# Side-chain swaps at a nanobody interface with a Streptomyces Fic toxin

A glutamate projects from one helix of the target, placing a negative charge beside a patch of nonpolar side chains. The target is the toxin component of a Streptomyces Fic family toxin-antitoxin system, and the binder is a 126-residue nanobody. All structures here are predicted, and every judgment of binding is computed from them rather than measured.

Target sequence: MTRYLTPQELLQIAQTLPGDPACLDLGVLDGVCARVQAHYMGRDVYSSDWLKAAAMLESVALHEPLDDKNPFFAWMVAEVFLNTNGHYMHYEPEEALALVMRARHKGARVQELAAQLRAWTTD

Starting nanobody: QVQLQESGGGLVQAGGSLRLSCAASGRTSRFFVMGWYRQAPGKEREFVATIFLGGITDYADSVKGRFTISRDNAKNTVYLQMNSLKPEDTAVYYCAATTGIPSRGEARNEDNYDYWGQGTQVTVSS

Modelled complex:
């Protein structure tokens, strides 16, 4: 079963980023966590862990809940979520940043982001 | 099964340096936090240093400025560079890791770590 991150855990992740960025909107963190647990007509809206991770990444990249380091935070949230669910990605840091920036500029949708995260995941 | 293996311990004169390494074996996640603890004979195991996946570090006051923790996330390996060593640094040094998400304060508490190495002896002579 999927292990979901809590808003408190998102805040704890943020508090470990360099420069100790402040969270400007705690409600965004609630929204990030709620989005990926969305359920409609008996089914998960985000049906895989990669879709869930991609949705979290996108939400943080777009809504920018911190006063700094939001792209790094978006990536960290996605990686921690996948790691906690037993999925381990192999990637170059510059590739990870590029993916976040595509999400931030609406150059990729959740499905496209998830496909890339899955492609980096080893069994 | 995750296994942590320390290396780099040994005998060194006061004022000297050692670099400890801790490698995770097996197919493992990148740990959210990894750290070093130490235990001198007859004493309780004590916090030395931690490093988080995002790069932030924390140190016990007794080693601050002398020890540097670092991480190679690609190899799931953590290092402890120990400079200006003192006889009171003599201890068995243990590597620890967790897949949990402790706060910075919680990461100073050994009870929040799921994985431990066997330890490596560091002896600092006068």
């Amino acid at each position: 079963m999927t292990r979901y991150l809590t808003p408190q855990e998102l805040l704890q992740i943020a508090q470990t980023l360099p420069g100790d960025p402040a969270c400007l909107d705690l409600g965004v963190l609630d929204g990030v966590c709620a989005r990926v647990q969305a359920h409609y007509m008996g089914r998960d809206v985000y049906s895989s862990d990669w879709l869930k991770a991609a949705a979290m990444l996108e939400s943080v990249a777009l809504h920018e809940p911190l006063d700094d380091k939001n792209p790094f935070f978006a990536w960290m949230v996605a990686e921690v979520f996948l790691n906690t669910n037993g999925h381990y990605m192999h990637y170059e840091p510059e590739e990870a940043l590029a993916l976040v920036m595509r999400a931030r500029h609406k150059g990729a949708r959740v499905q496209e982001l998830a496909a890339q995260l899955r492609a980096w995941t080893t069994d | 099964q995750v296994q942590l293996q320390e290396s780099g311990g040994g005998l060194v004169q006061a004022g000297g340096s050692l670099r400890l390494s801790c490698a995770a074996s097996g197919r493992t996640s990148r740990f959210f936090v990894m750290g070093w603890y130490r235990q001198a004979p007859g004493k309780e195991r004590e916090f030395v240093a931690t490093i988080f996946l995002g790069g932030i570090t924390d140190y016990a006051d007794s080693v601050k400025g002398r020890f540097t923790i670092s991480r190679d996330n690609a190899k799931n390996t953590v290092y402890l560079q120990m400079n200006s060593l003192k006889p009171e640094d003599t201890a068995v040094y243990y590597c620890a890791a967790t897949t949990g998400i402790p706060s910075r304060g919680e990461a100073r508490n050994e009870d929040n770590y799921d994985y431990w190495g066997q330890g490596t002896q560091v002896t600092v002579s006068s």

Numbering runs sequentially along each chain and follows no antibody scheme. The glutamate, target Glu79, forms a salt bridge with Arg30 in the binder's CDR1 loop. CDR2 rests against target Thr16 and Met76, while CDR3 reaches target Glu9, Gln12 and Val80. Each design is made from the best so far, called the working design, and compared with it.

## 1. p.Gly55Phe

Binder Gly55, in CDR2, has no stable contact with the target. For the p.Gly55Phe variant, we would expect binding on par with the starting nanobody, which remains the working design.

The new ring lies against target Phe72, Trp75, Pro93 and Leu97, but the binder shifts. Binder Arg30 loses its salt bridge, and binder Phe32 trades target Ile13 and Thr16 for Asn83. Gains and losses plausibly cancel.

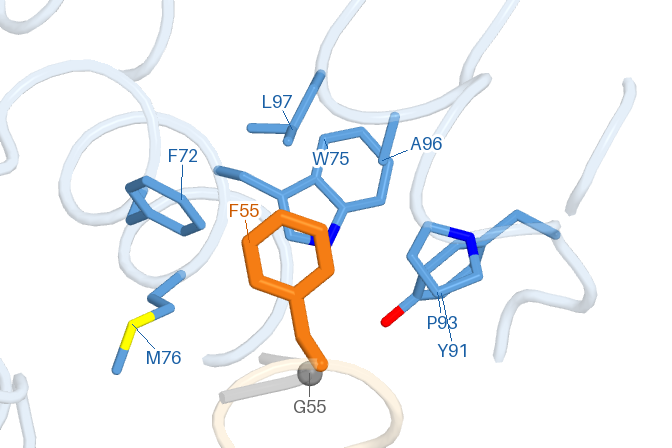
The p.Gly55Phe swap near target Phe72, Trp75 and Pro93, with the old binder overlaid on the new pose, the old side chain gray, the new one orange and target residues blue. In every panel, a dashed line is a polar contact in that particular model; the text follows the consensus of the predictions, so the two can differ.

## 2. p.Arg27Gln and p.Leu53Tyr

Binder Arg27, in CDR1, makes no lasting contact, whereas Leu53, in CDR2, rests on target Met76. Predicted binding with these swaps worsens, and neither is kept.

Gln27 also stays clear of the target. Tyr53 keeps the contact with target Met76 and adds a hydrogen bond to Glu79, so the contacts do not explain the decline.

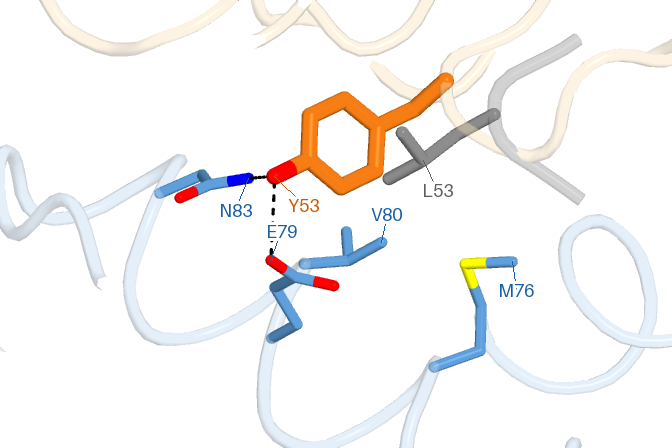
The p.Leu53Tyr swap beside target Met76, Glu79, Val80 and Asn83.

## 3. p.Ile56Leu

Binder Ile56, in CDR2, leans on target Thr16. In the model, p.Ile56Leu leaves the nanobody neither more nor less potent at binding, and isoleucine stays.

Leucine touches the same threonine, suggesting that either branching pattern serves for this nonpolar contact.

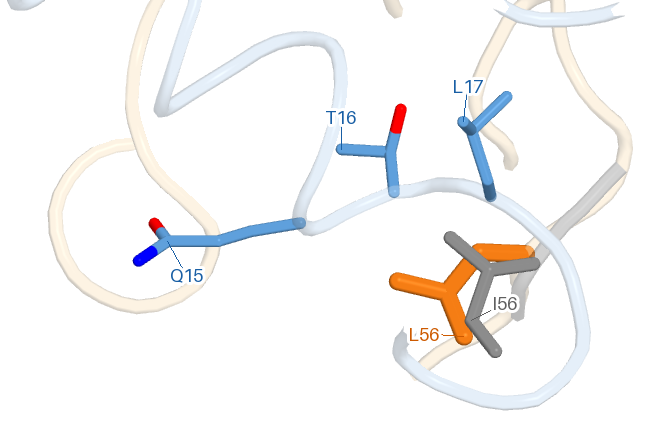
The p.Ile56Leu swap beside target Gln15, Thr16 and Leu17.

## 4. p.Ser29Leu and p.Phe52Gln

Binder Ser29, in CDR1, touches target Asn83 and Tyr88, and binder Phe52, in CDR2, touches target Thr16. Set against the working design, this pair is computed to bind far worse and is dropped.

The variant cannot be placed reliably on the target. Leucine may suit its partly polar surroundings poorly, or glutamine may fail to replace the ring's packing, but the two effects cannot be separated.

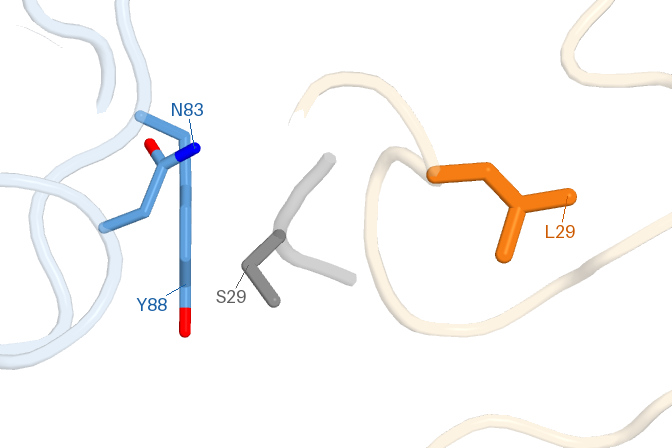
The p.Ser29Leu swap near target Asn83 and Tyr88, with the variant overlaid on the earlier pose.

## 5. p.Ser29Arg

Binder Ser29, next to target Asn83 and Tyr88, now changes alone to arginine. The predicted effect on binding is favorable, and Arg29 enters the working design.

Arginine lies against target Tyr88. Its long chain and flat, charged tip can suit an aromatic surface while remaining hydrated, which may account for the gain.

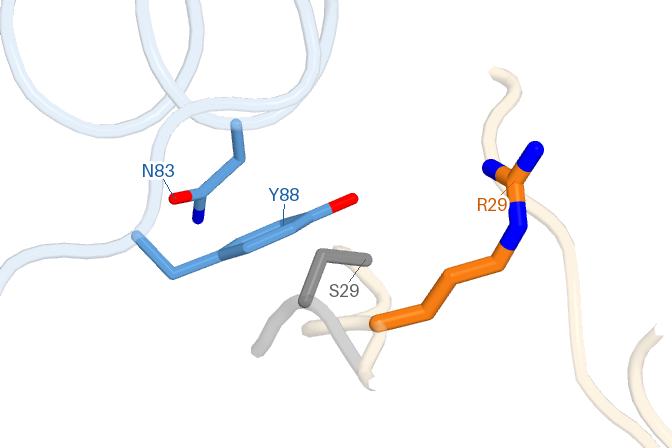
The p.Ser29Arg swap beside target Asn83 and Tyr88.

## 6. p.Thr99Tyr and p.Pro102Ile

In the binder's CDR3, Thr99 grazes target Thr84 and Pro102 grazes target Gln12. For this variant, we would expect weaker binding than the working design's, so it is set aside.

Tyr99 finds no steady partner, and Ile102 remains marginal. Binder Arg29 gains contacts, but binder Ile101 loses its backbone hydrogen bond to target Gln12, and CDR2 loses some packing. Proline may have been holding CDR3 in a useful shape, although its role is not isolated.

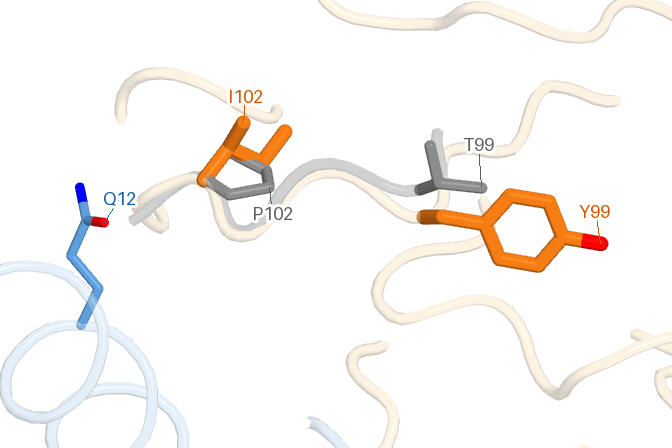
The p.Pro102Ile and p.Thr99Tyr swaps, shown with target Gln12.

## 7. p.Arg30Ser and p.Ser103Leu

Binder Arg30 pairs with target Glu79, rests on Tyr88 and hydrogen-bonds to the Met89 backbone. Binder Ser103, in CDR3, only brushes target Gln12. Modelled binding with these swaps worsens sharply, and both are discarded.

Ser30 hydrogen-bonds to target Glu79 and, through its backbone, to Asn83, while binder Leu103 meets target Gln12. However, serine is uncharged and short, and the salt bridge and the bond to target Met89 disappear. Binder Phe32, Leu53 and Ile56 also lose contacts. Removing arginine is the likelier cause, though leucine may contribute.

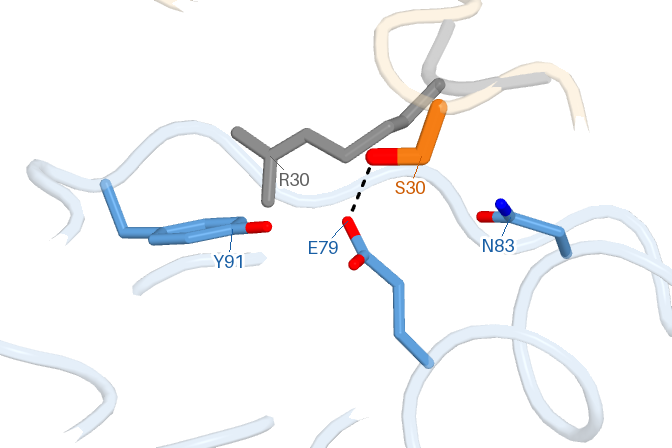
The p.Arg30Ser swap near target Glu79, Asn83 and Tyr91, with the old binder overlaid on the new pose.

## 8. p.Phe32Tyr and p.Ile101Thr

Binder Phe32, in CDR1, sits on target Ile13 and Val80. Binder Ile101, in CDR3, touches target Glu9 and Val80, and its backbone bonds to target Gln12. Together the swaps are predicted to render the nanobody far less potent at binding, and neither is retained.

No dependable pose emerges. Both swaps bring a hydroxyl toward a largely nonpolar patch, where shedding water could be costly, but either might be responsible.

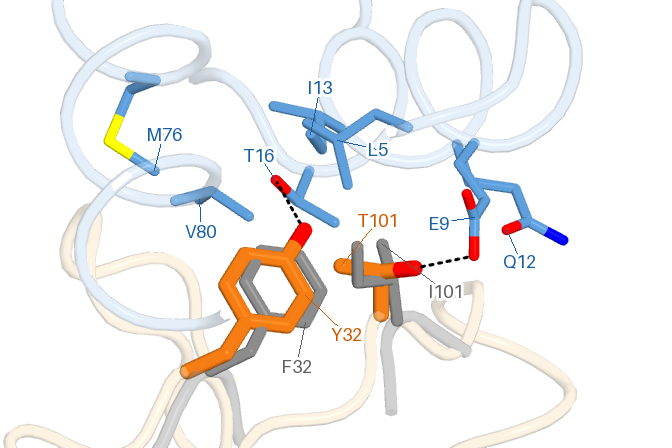
The p.Ile101Thr and p.Phe32Tyr swaps among target Glu9, Gln12, Ile13 and Val80.

## 9. p.Gly55Phe with Arg29 present

Binder Gly55, still without a stable contact, again becomes phenylalanine. Relative to the working design, computed binding is far worse, so glycine stays.

The ring reaches target Phe72, Trp75, Met76 and Pro93, and the binder again moves. Despite some new contacts, binder Arg30 loses its bond to target Met89, and binder Phe32 and Ile101 leave target Ile13 and Glu9, respectively. Only Arg29 distinguishes this from design 1, so the displacement may be incompatible with the benefit that arginine brings.

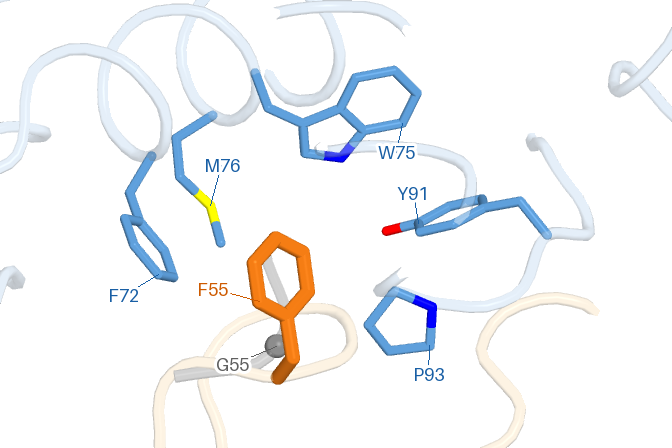
The p.Gly55Phe swap near target Phe72, Trp75 and Met76, with the old binder overlaid on the new pose.

## 10. p.Arg29Ile and p.Glu106His

Binder Arg29 rests on target Tyr88, while binder Glu106, in CDR3, skims target Gln12. The expected effect of these swaps on binding is strongly unfavorable, and the working design is unchanged.

The complex is too uncertain for contacts to be read. The resemblance to design 4 casts suspicion on a nonpolar residue at binder position 29, without clearing the histidine.

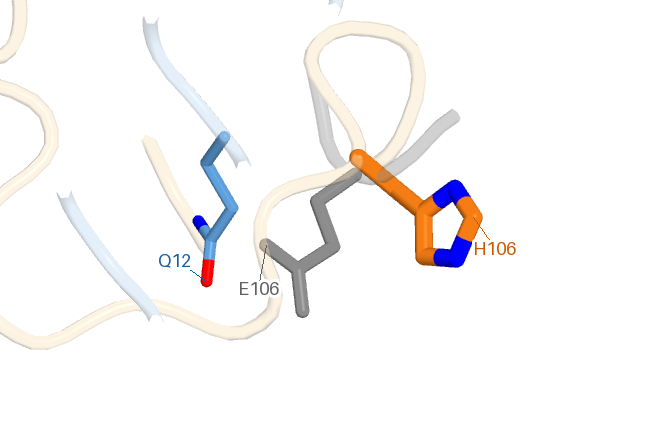
The p.Glu106His swap near target Gln12, with the variant overlaid on the earlier pose.

## 11. p.Arg29Phe

Binder Arg29, the neighbor of target Tyr88, is the only residue changed. For the p.Arg29Phe variant, we would expect much weaker binding, and arginine is kept.

Again there is no trustworthy pose. Leucine, isoleucine and phenylalanine here have all accompanied large predicted losses, whereas serine and arginine are accommodated. The position seems to need polarity, even beside an aromatic ring.

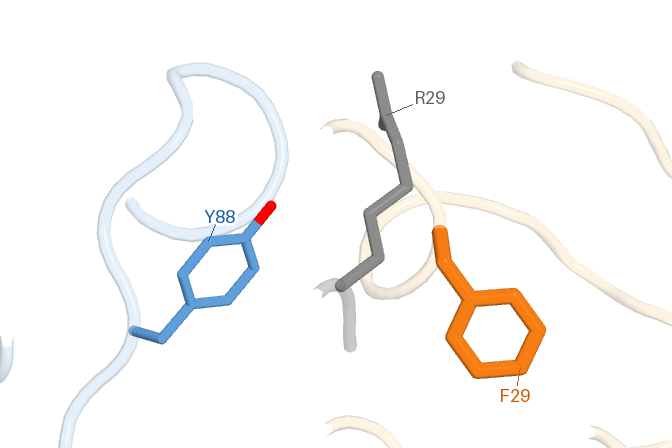
The p.Arg29Phe swap beside target Tyr88.

## 12. p.Gly54Ser and p.Ser103Thr

Binder Gly54, in CDR2, lightly touches target Phe72 and Met76, and binder Ser103 just reaches target Gln12. Predicted binding with these swaps improves, and both join the working design.

Ser54 hydrogen-bonds to the backbone of target Thr16 and rests on Met76, linking two target helices. Binder Thr103 sits more firmly against target Gln12. Each small addition may fill a gap, though this comparison cannot divide the credit.

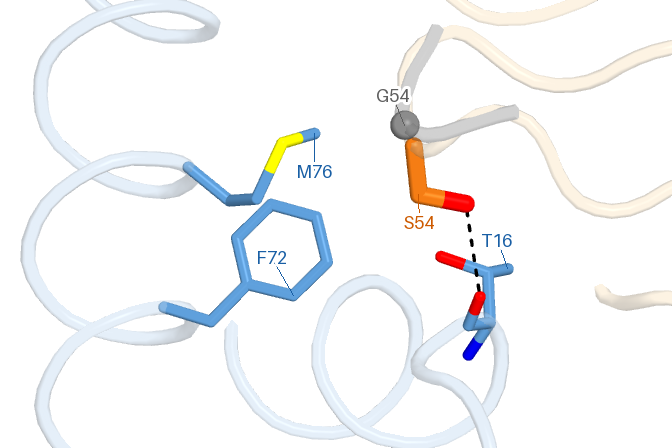
The p.Gly54Ser swap beside target Thr16, Phe72 and Met76.

## 13. p.Ser54Gly

Binder Ser54, which links target Thr16 and Met76, reverts to glycine while binder Thr103 remains. The reversal is predicted to render the nanobody less potent at binding, so serine stays.

Glycine makes only glancing contact with target Phe72 and Met76. This isolates a contribution from Ser54, probably through its hydrogen bond, its packing or a less flexible loop.

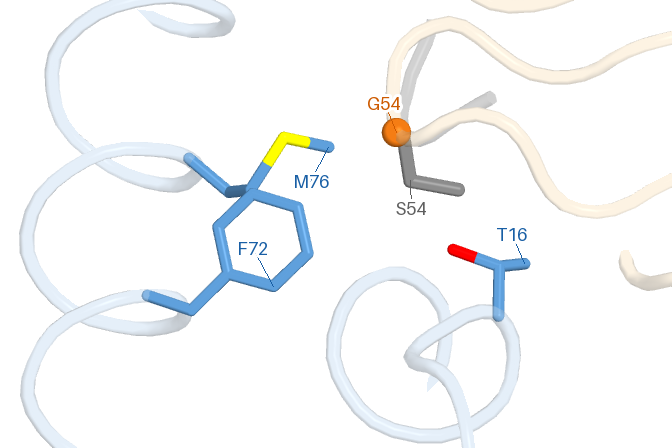
The p.Ser54Gly swap beside target Thr16, Phe72 and Met76.

## 14. p.Ser54Gly and p.Pro102Val

The same reversal beside target Thr16 and Met76 is paired with a swap of binder Pro102, which grazes target Gln12. Against the working design, modelled binding is worse, and the pair is dropped.

Gly54 bonds to target Thr16 through its backbone but lacks serine's packing, and binder Val102 has no steady partner. Binder Arg30 rearranges its contacts. As in design 6, replacing proline coincides with loss of the bond from binder Ile101 to target Gln12, although losing serine could alone explain the decline.

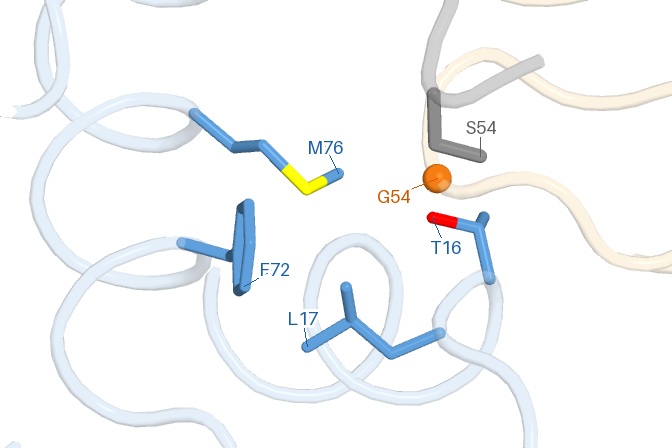
The p.Ser54Gly swap beside target Thr16, Leu17, Phe72 and Met76.

## 15. p.Arg30Lys

Binder Arg30 forms its salt bridge with target Glu79, touches Asn83 and Tyr88, and bonds to the Met89 backbone. The computed effect of p.Arg30Lys on binding is about neutral, and arginine remains.

Lysine reproduces all these interactions. Read alongside design 7, this suggests that reach and positive charge matter more than the particular charged group.

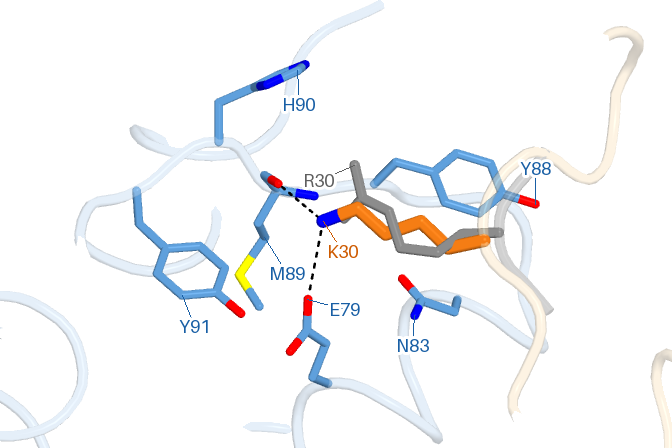
The p.Arg30Lys swap among target Glu79, Asn83, Tyr88 and Met89.

## 16. p.Gly55Phe and p.Thr99Tyr

Neither binder Gly55 nor Thr99 has a stable target contact in the working design. For the variant with both swaps, we would expect stronger binding, and both are adopted.

Phe55 nestles against target Phe72, Trp75 and Met76, while binder Tyr99 has no steady contact. Binder Phe32 and Ile56 gain target Met76, and binder Leu53 gains target Val80. In exchange, binder Ser54 loses its hydrogen bond and packing, and Phe32 leaves target Ile13.

The ring now appears to reach the aromatic patch without the displacement seen in designs 1 and 9. Binder Ser54, Thr103 or Tyr99 might permit this, so phenylalanine cannot take sole credit.

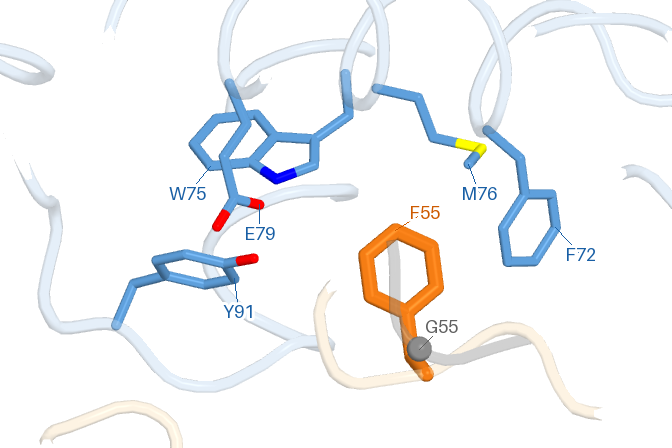
The p.Gly55Phe swap near target Phe72, Trp75 and Met76, with the old binder overlaid on the new pose.

## What the predictions favor

Design 16 is the best overall, with a confidently modelled interface and far better predicted binding than the start. It carries p.Ser29Arg, p.Gly54Ser, p.Gly55Phe, p.Thr99Tyr and p.Ser103Thr.

Final nanobody: QVQLQESGGGLVQAGGSLRLSCAASGRTRRFFVMGWYRQAPGKEREFVATIFLSFITDYADSVKGRFTISRDNAKNTVYLQMNSLKPEDTAVYYCAATYGIPTRGEARNEDNYDYWGQGTQVTVSS

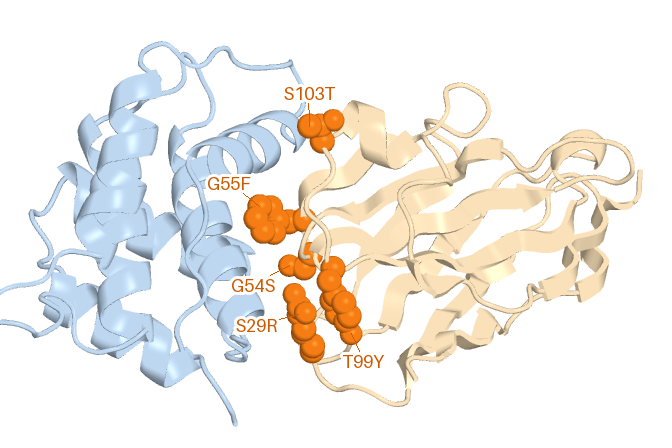
The whole final complex, with the target pale blue, the binder pale orange and side chains that differ from the start as orange spheres.

In CDR1, the predictions favor arginine at binder position 29, against target Tyr88, and arginine or lysine at 30, reaching target Glu79 and the Met89 backbone. At the center, they favor nonpolar binder residues at 32, 52, 53 and 56, covering the surface around target Thr16, Met76 and Val80. Serine is preferred to glycine at binder position 54, at least before Phe55 is added. That phenylalanine can extend the interface to target Phe72 and Trp75, but its value depends on the surrounding sequence.

In CDR3, binder Ile101, Thr103 and Arg104 hold the target stretch from Glu9 to Pro18 through packing and backbone hydrogen bonds, probably helped by binder Pro102.

The predictions argue against hydrophobic residues at binder position 29. Less certainly, since these swaps come in pairs, they also discourage a short neutral residue at 30, added polarity at 32, 52 or 101, tyrosine at 53 and replacement of Pro102. Added bulk fares best when the existing anchors at target Glu79 and Met89 stay in place.